# Mutating an antibody Fv against pyrimidine dimer DNA glycosylase

Target, pyrimidine dimer DNA glycosylase: MRMWNVDPKLMCRKHLLGEHVEMHMFAGTLAKGISIKGYVDGGLVEVENIRRRHDQLAAEMKARGFKHASPLREDCPLFCEGHVDSEANMIELARRCPECAEIIRKSGRSQ

Starting antibody Fv: VH: QITLKESGPTLVKPTQTLTLTCTVSGFDLRFYDVHWIRQPPGKALEWLGVIEDVGVKIYNAAFMSRLTITKDNSKNQVVLTMNNMDPVDTATYYCARLPDHWSNDDYWGQGTLVTVSS VL: DIQMTQSPSSLSASVGDRVTITCKASQDIVYVLAWYQQKPGKAPKLLIYDADSRYTGVPDRFSGSGYGTDFTFTISSLQPEDIATYFCQQYFPPSVTFGQGTKLEIK

This is the structural model for those sequences.
């Protein structure tokens, strides 16, 4: 589970939808007062940017014609906590996912 | 081809600790989550927990006080440890790759029946 | 924890019948729900993922629908080989929960 924080246009359908679900998970977990310290310490989430990232993903989902975009809950706390290396994540995404790798290659954004 | 195989004891006495090893082949544990699930004879599946690709561990709350999942990426092994076994823990134990938000995987081990009795 | 309430627990139907099984989640799980078939002595087989997507090689008679908390699995025309236990699985992070199962029999 992680915030990829990669340009949503560079992500395959499954990774786009998957990260959208994870933004809901992080928001719901925080709203219940449950710790996500493991993800923060691991560089897997930027808590202050969960809403912004969700909205970026939802916008791309709508642009692709997907009907699964949902608003993020509003009752979650936001802290300035955590950092995600988006460039490292783009490299890792391309390494593990052939579909994302092809999209990234076609875009000319390979590292 | 992708395979998972559970190994370990098939008979355990009450109060003993169960240790099961899932040996994987055909994929890299650095990139995929591995789940443990059990099924008591004639009953529903019970999710025990997951160890994620990045090493984060998440346990079912009903078992978390006596459950540990670890892995060694270089050995292709995921290990389940469950303390204080009881006859109600008699079940077939599976390791699996399940559907999640980045995959539509359906890869299960063959399962191993663990009987807990005196 | 997210609870999954599956119904019915068992049902009998004739070949050619339309069969409907439901799962209800105790909280909003968006669309992250799967349906499985399990035959005796075998590991489960995935039929439907992400509420409505058929897994590779799954016949068209199997379908799923739903969003949020209420999910439905349908066999449009029951075949003799469909005798099995069917169950749902939610995978809204961080947890996984299985429904208790529906035993399907041919009368």
């Amino acid at each position: 589970m992680r915030m990829w924080n990669v340009d949503p246009k560079l992500m395959c359908r499954k990774h786009l939808l998957g990260e959208h679900v994870e933004m809901h998970m992080f928001a719901g977990t925080l709203a219940k007062g449950i710790s996500i310290k493991g993800y923060v310490d691991g560089g897997l989430v930027e808590v202050e940017n969960i809403r912004r990232r969700h909205d970026q993903l939802a916008a791309e989902m709508k642009a692709r014609g997907f009907k699964h975009a949902s608003p993020l809950r509003e009752d979650c706390p936001l802290f300035c906590e955590g950092h995600v290396d988006s460039e490292a994540n783009m490299i890792e995404l391309a390494r593990r996912c052939p579909e994302c790798a092809e999209i990234i290659r076609k875009s000319g954004r390979s590292q | 081809q992708i395979t998972l195989k559970e190994s370990g004891p098939t008979l355990v006495k009450p109060t003993q600790t169960l240790t099961l090893t899932c040996t994987v082949s055909g994929f890299d544990l650095r990139f995929y989550d591995v789940h443990w699930i059990r099924q008591p004879p004639g009953k529903a599946l019970e999710w025990l927990g997951v160890i994620e690709d990045v090493g984060v561990k998440i346990y079912n709350a009903a078992f978390m006080s006596r459950l540990t999942i670890t892995k060694d990426n270089s050995k292709n092994q995921v290990v389940l440890t469950m303390n204080n076994m009881d006859p109600v823990d008699t079940a077939t134990y599976y390791c699996a790759r399940l559907p999640d938000h980045w995959s539509n995987d359906d890869y299960w081990g063959q399962g191993t029946l663990v009987t807990v009795s005196s | 924890d997210i609870q999954m309430t599956q119904s019915p627990s068992s049902l009998s139907a004739s070949v050619g019948d339309r069969v409907t099984i439901t799962c209800k989640a105790s909280q909003d799980i968006v669309y992250v729900l799967a349906w499985y078939q399990q035959k005796p002595g075998k590991a489960p087989k995935l039929l439907i993922y992400d509420a409505d997507s058929r897994y590779t090689g799954v016949p068209d008679r199997f379908s799923g629908s739903g969003y949020g908390t209420d999910f439905t699995f349908t066999i449009s025309s029951l075949q003799p080989e469909d005798i099995a236990t069917y169950f749902c699985q939610q995978y809204f992070p961080p947890s996984v929960t299985f429904g208790q199962g529906t035993k399907l029999e041919i009368k």

Numbering runs sequentially along each chain, and antibody residues are labelled heavy or light. Structures and binding changes alike were computed for each variant, not measured.

The site was largely helical. Target Val21, His24 and Met25 formed a mostly nonpolar patch under light Phe92. Heavy His101 and Trp102 converged on target Glu22, while heavy Asp53 formed salt bridges with target Arg2 and Arg96. Each design was built on the best so far, called the baseline.

## Design 1: heavy Val54→Ala and Val56→Ile

With heavy Val54→Ala and Val56→Ile in CDR-H2, the antibody was predicted to bind about as well as the start. Alanine gave up most of valine's contact with target Leu44, while isoleucine kept the packing against target Tyr39. Either both changes mattered little or they offset each other. Neither was kept.

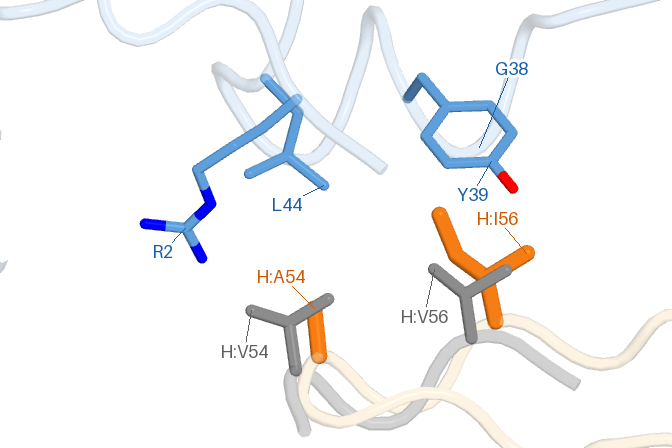
Heavy Val54→Ala and Val56→Ile, with old side chains gray, new ones orange, and target residues, including Tyr39 and Leu44, blue. The close-ups each come from a single predicted structure, whose polar contacts are dashed; the description keeps to bonds found in a majority of the models.

## Design 2: heavy Gly55→Asp and Trp102→Tyr

Under heavy Gly55→Asp and Trp102→Tyr, predicted affinity held steady. Position 55 had no lasting target contact in either form. In CDR-H3, tryptophan had rested against target Trp4, His15 and Glu22; tyrosine hydrogen-bonded to Trp4 and Glu22 and packed against His15, Gly18 and Glu22. Despite the new bonds, the baseline stood.

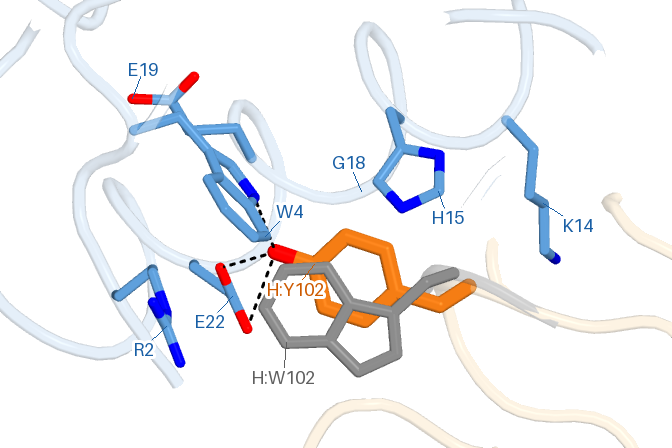
Heavy Trp102→Tyr beside target Trp4, His15 and Glu22.

## Design 3: heavy Trp102→Tyr and light Phe92→His

With heavy Trp102→Tyr and light Phe92→His, the modelled interface became weaker. The antibody could not be placed reliably, so its new contacts were unknown. Since design 2 had tolerated the tyrosine, suspicion fell on the CDR-L3 histidine, perhaps too polar to replace phenylalanine over target Val21 and Met25.

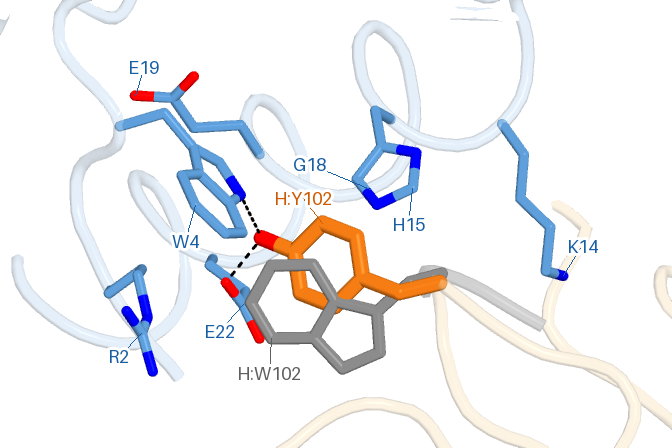
Heavy Trp102→Tyr with target Trp4, Gly18 and Glu22.

## Design 4: heavy Ser103→Ile and light Tyr31→Trp

Relative to the baseline, heavy Ser103→Ile and light Tyr31→Trp lowered predicted affinity sharply. The serine had only grazed target Lys14, whereas the CDR-L1 tyrosine had lain against target Leu17 and Val21 and hydrogen-bonded to the Leu17 backbone. Added bulk or loss of the tyrosine hydroxyl may have hurt, but no trustworthy structure emerged to settle it.

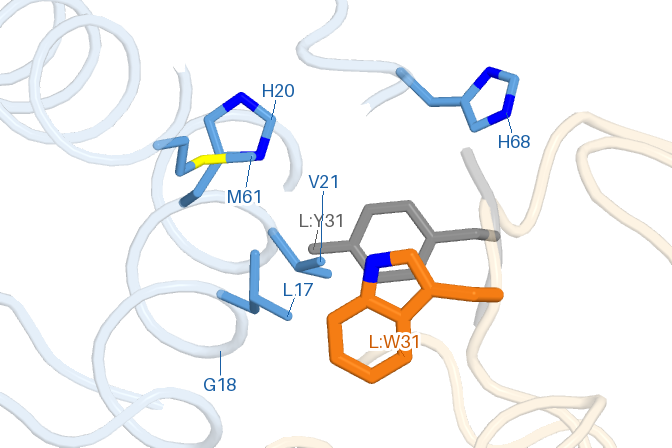
Light Tyr31→Trp near target Leu17 and Val21.

## Design 5: heavy Trp102→Tyr and light Phe92→Tyr

Computed binding stayed put with heavy Trp102→Tyr and light Phe92→Tyr. Heavy Tyr102 again hydrogen-bonded to target Trp4 and Glu22. Light Tyr92 lost target His24 but still covered Val21 and Met25. This design differed from design 3 only at light 92, suggesting that a six-membered aromatic ring suited the patch better than histidine did.

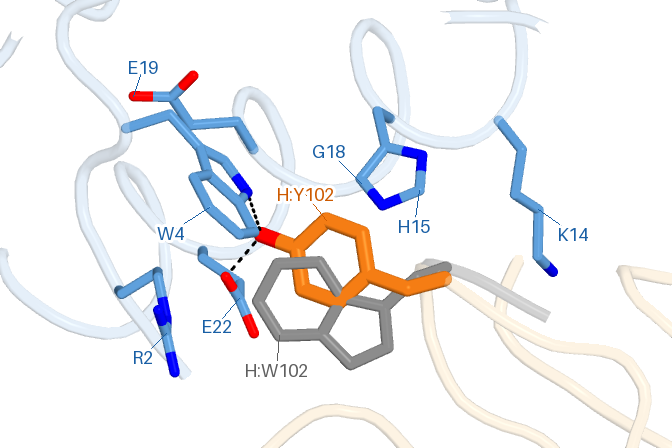
Heavy Trp102→Tyr among target Trp4, His15, Gly18 and Glu22.

## Design 6: light Phe92→Tyr

With light Phe92→Tyr alone, the antibody was expected to bind about the same. The ring again retained target Val21 and Met25 and left His24, so the extra hydroxyl appeared tolerable but unhelpful. The start remained the baseline.

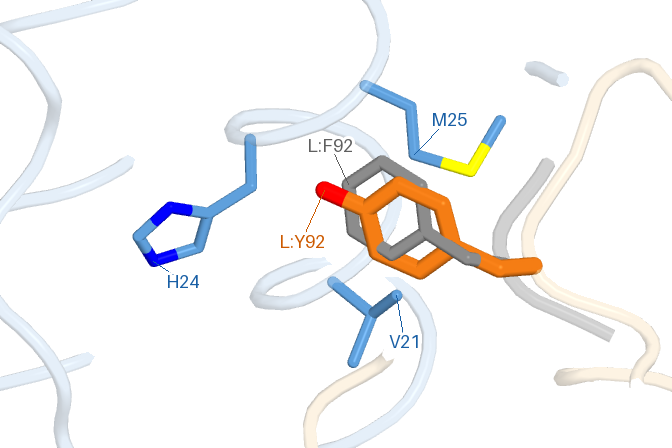
Light Phe92→Tyr beside target Val21, His24 and Met25.

## Design 7: heavy Ile58→Leu and light Pro93→Thr

Under heavy Ile58→Leu and light Pro93→Thr, predicted affinity went up, and both mutations were carried forward. In CDR-H2, isoleucine had skimmed target Met1 and Tyr39, and leucine skimmed only Tyr39. In CDR-L3, proline had contacted target Met1, Val21 and Met25, and threonine kept only Met25. However, heavy His101 now reached target Val21 and Met25. Removing a rigid proline may have let the loops settle differently, although neither mutation was tested alone.

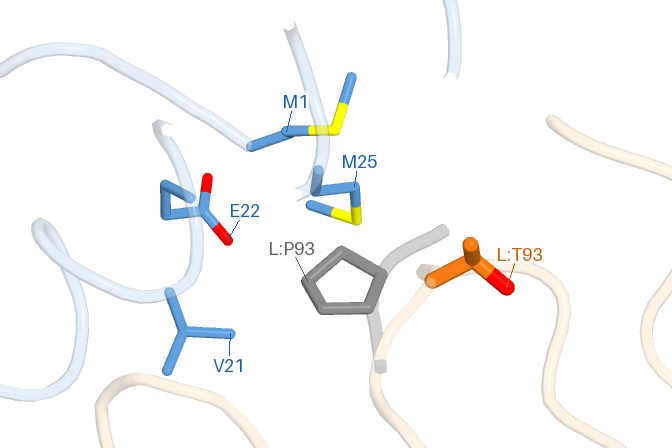
Light Pro93→Thr near target Met1, Val21 and Met25.

## Design 8: heavy Tyr32→Ser and Trp102→Asn

Heavy Tyr32→Ser and Trp102→Asn weakened the modelled interface. In CDR-H1, serine lost tyrosine's faint contact with target Arg96, and neighbouring heavy Phe31 lost its hold there too. Asparagine hydrogen-bonded to target Trp4 and His15 but lacked tryptophan's packing against Gly18, Glu19 and Glu22. The smaller side chains probably left too much surface uncovered.

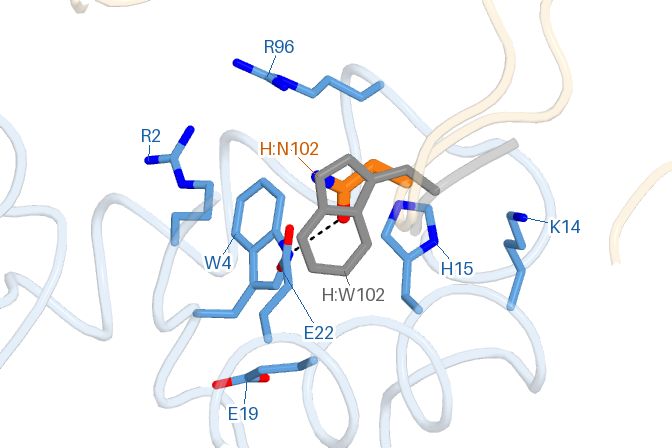
Heavy Trp102→Asn with target Trp4, His15 and Glu22.

## Design 9: light Gln27→Glu

Light Gln27→Glu kept predicted affinity at baseline and was not retained. A hydrogen bond from CDR-L1 to target Lys32 became a salt bridge, while heavy His101 lost contact with target Met25. The cost of stripping water from charged groups may have cancelled their attraction.

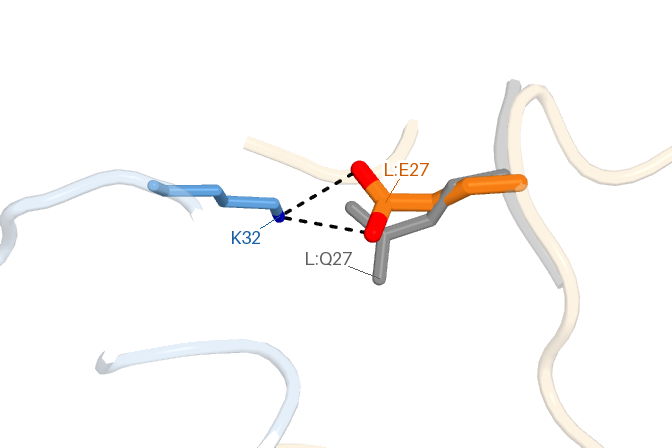
Light Gln27→Glu beside target Lys32.

## Design 10: heavy His101→Val

Computed binding went down with heavy His101→Val. Valine still touched target Gly18, Val21 and Glu22 and gained a backbone hydrogen bond to Lys14, but lost Met25 and histidine's hydrogen bond to Glu22. Adjacent heavy Trp102 also lost packing. Histidine therefore seemed both to satisfy the target's carboxylate and to help position CDR-H3.

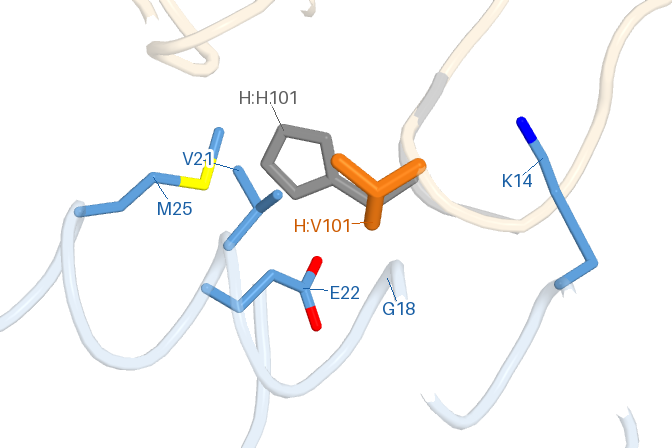
Heavy His101→Val near target Gly18, Val21 and Glu22.

## Design 11: heavy Trp102→Tyr

With heavy Trp102→Tyr alone, the antibody was predicted to bind far better, and this became the baseline. Tyrosine gave up tryptophan's packing against target Trp4 and Glu19, kept His15, Gly18 and Glu22, and hydrogen-bonded to Trp4 and Glu22. Its hydroxyl can both donate and accept hydrogen bonds, which plausibly suited this partly polar surface.

Those bonds had also formed in designs 2 and 5 without a gain, so contacts alone did not explain the difference. The mutations inherited from design 7, or the absence of the earlier partner mutations, may have mattered.

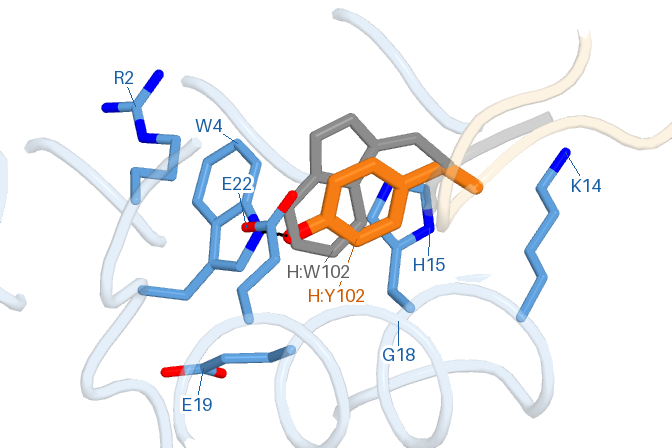
Heavy Trp102→Tyr alongside target Trp4, Glu19 and Glu22.

## Design 12: heavy Ser103→Thr and light Val32→Leu

Under heavy Ser103→Thr and light Val32→Leu, predicted affinity fell. Threonine added only a glancing contact with target Lys14, and leucine met target Val21 as valine had. Although the heavy chain gained contacts elsewhere, light Phe92 lost target His24 and Met25, and light Gln27 lost target Lys32. The longer leucine may have nudged the light chain away.

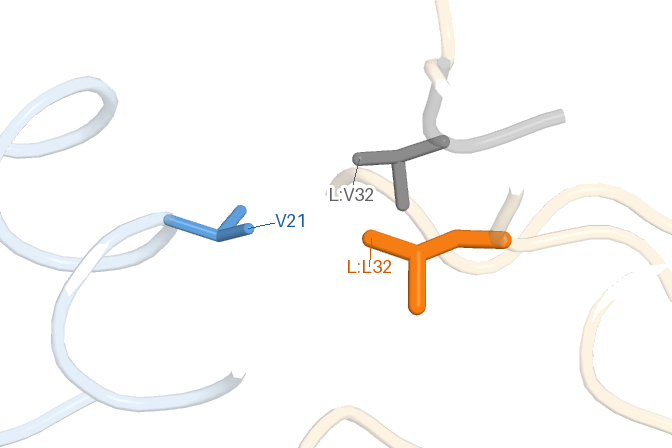
Light Val32→Leu beside target Val21.

## Design 13: heavy His101→Ala and light Phe92→Trp

The modelled interface became weaker with heavy His101→Ala and light Phe92→Trp. Alanine lost target Met1 and the hydrogen bond to Glu22. Tryptophan kept target Val21 and His24 but missed Met25, and light Val32 slipped off target Val21. The missing hydrogen bond echoed design 10, though either mutation could have contributed.

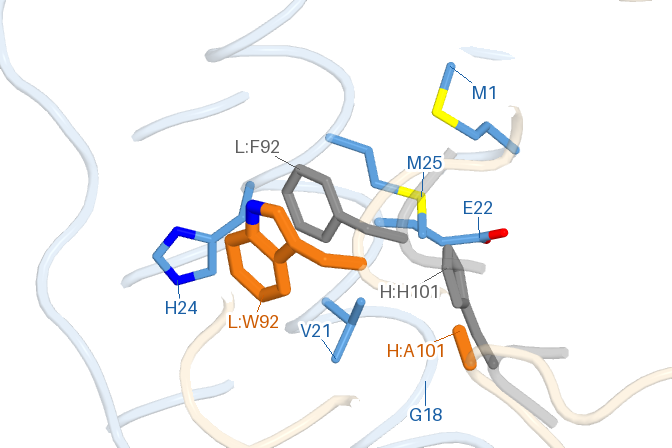
Heavy His101→Ala and light Phe92→Trp with target Val21, Glu22, His24 and Met25.

## Design 14: heavy Val56→Tyr and light Tyr31→Ile

Against the baseline, heavy Val56→Tyr and light Tyr31→Ile lowered predicted affinity. Heavy Tyr56 lost valine's packing against target Tyr39. Light Ile31 settled on target Leu17, which the tyrosine by then had only brushed. The loss at Tyr39 possibly outweighed this and other new contacts, but the mutations were not separated.

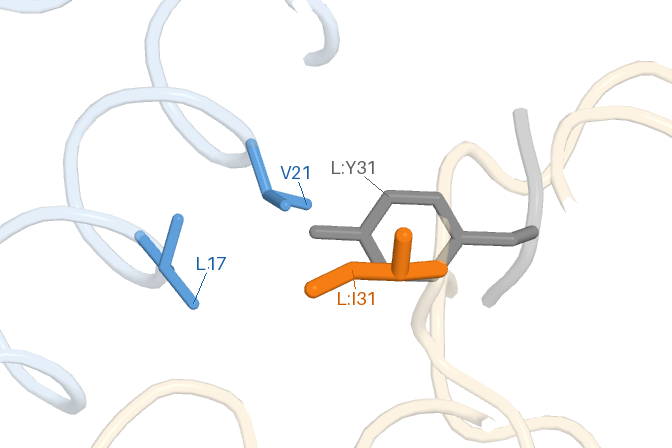
Light Tyr31→Ile near target Leu17 and Val21.

## Design 15: heavy Phe31→Glu and Tyr102→Glu

Computed binding dropped with heavy Phe31→Glu and Tyr102→Glu. Heavy Glu31 traded packing against target Arg96 for a salt bridge to Arg95. Heavy Glu102 paired with target Arg96 and hydrogen-bonded to His15, but lost the bonds to Trp4 and Glu22. Salt bridges apparently could not replace the rings, and target Glu19 and Glu22 may have repelled the added charge.

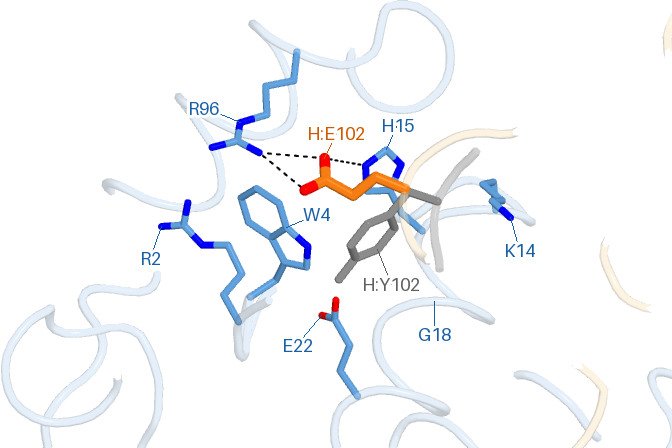
Heavy Tyr102→Glu among target His15, Glu22 and Arg96.

## Design 16: light Val30→Met and Thr93→Ser

With light Val30→Met and Thr93→Ser, the antibody was expected to bind far better, and both were kept. The CDR-L1 valine had made no consistent contact, whereas methionine reached target Val21 and His24. Serine retained little of threonine's contact with target Met25. Wider coverage of the nonpolar patch by the long, flexible methionine was a reasonable explanation, but the gain belonged to the pair.

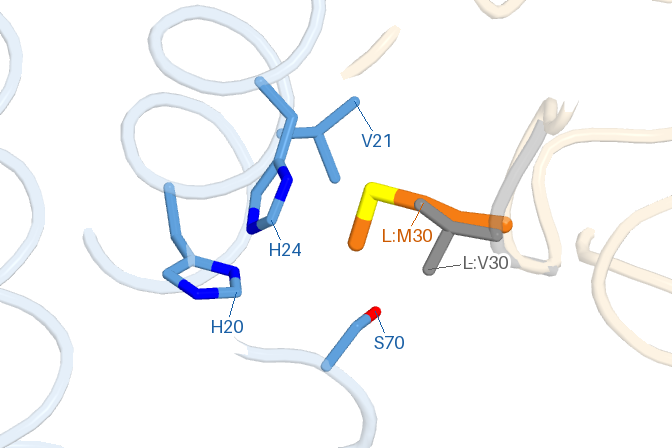
Light Val30→Met beside target Val21 and His24.

## The resulting antibody

Design 16 was the best overall, predicted to bind far better than the start. It carried heavy Ile58→Leu and Trp102→Tyr, with light Val30→Met and Pro93→Ser, the last by way of threonine.

Final sequence: VH: QITLKESGPTLVKPTQTLTLTCTVSGFDLRFYDVHWIRQPPGKALEWLGVIEDVGVKLYNAAFMSRLTITKDNSKNQVVLTMNNMDPVDTATYYCARLPDHYSNDDYWGQGTLVTVSS VL: DIQMTQSPSSLSASVGDRVTITCKASQDIMYVLAWYQQKPGKAPKLLIYDADSRYTGVPDRFSGSGYGTDFTFTISSLQPEDIATYFCQQYFSPSVTFGQGTKLEIK

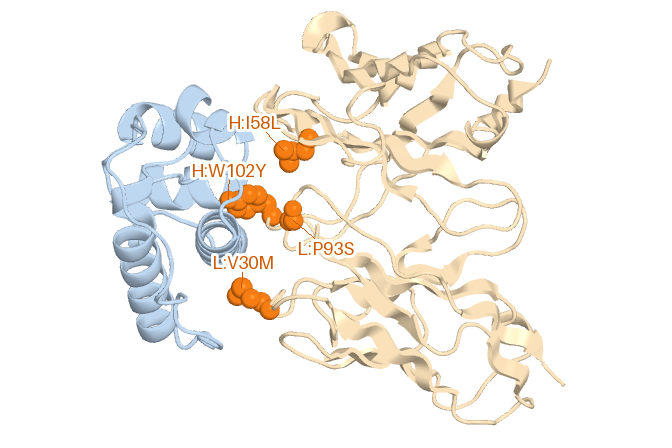
The final complex, with the target pale blue, the antibody pale orange and side chains that differ from the start as orange spheres.

## What this target wants from a binder

The predictions favored hydrogen-bonding rings around target Glu22: histidine at heavy 101 and, in the later background, tyrosine at heavy 102. Over target Val21, His24 and Met25 they favored nonpolar coverage from light Met30, Val32, Phe92 and Pro94, with tyrosine tolerated at 92. A small hydroxyl-bearing residue at light 93 accompanied gains but was never tested alone. Heavy Phe31 and Asp53 held target Arg96, while heavy Val54 and Val56 supplied compact aliphatic packing against target Leu44 and Tyr39.

The clearest thing to avoid was losing the hydrogen bond from heavy 101 to target Glu22. Paired mutations argued, less directly, against asparagine or glutamate at heavy 102, tyrosine at heavy 56, histidine or tryptophan at light 92, replacing light Tyr31, and enlarging light Val32. No design that added a salt bridge improved predicted binding.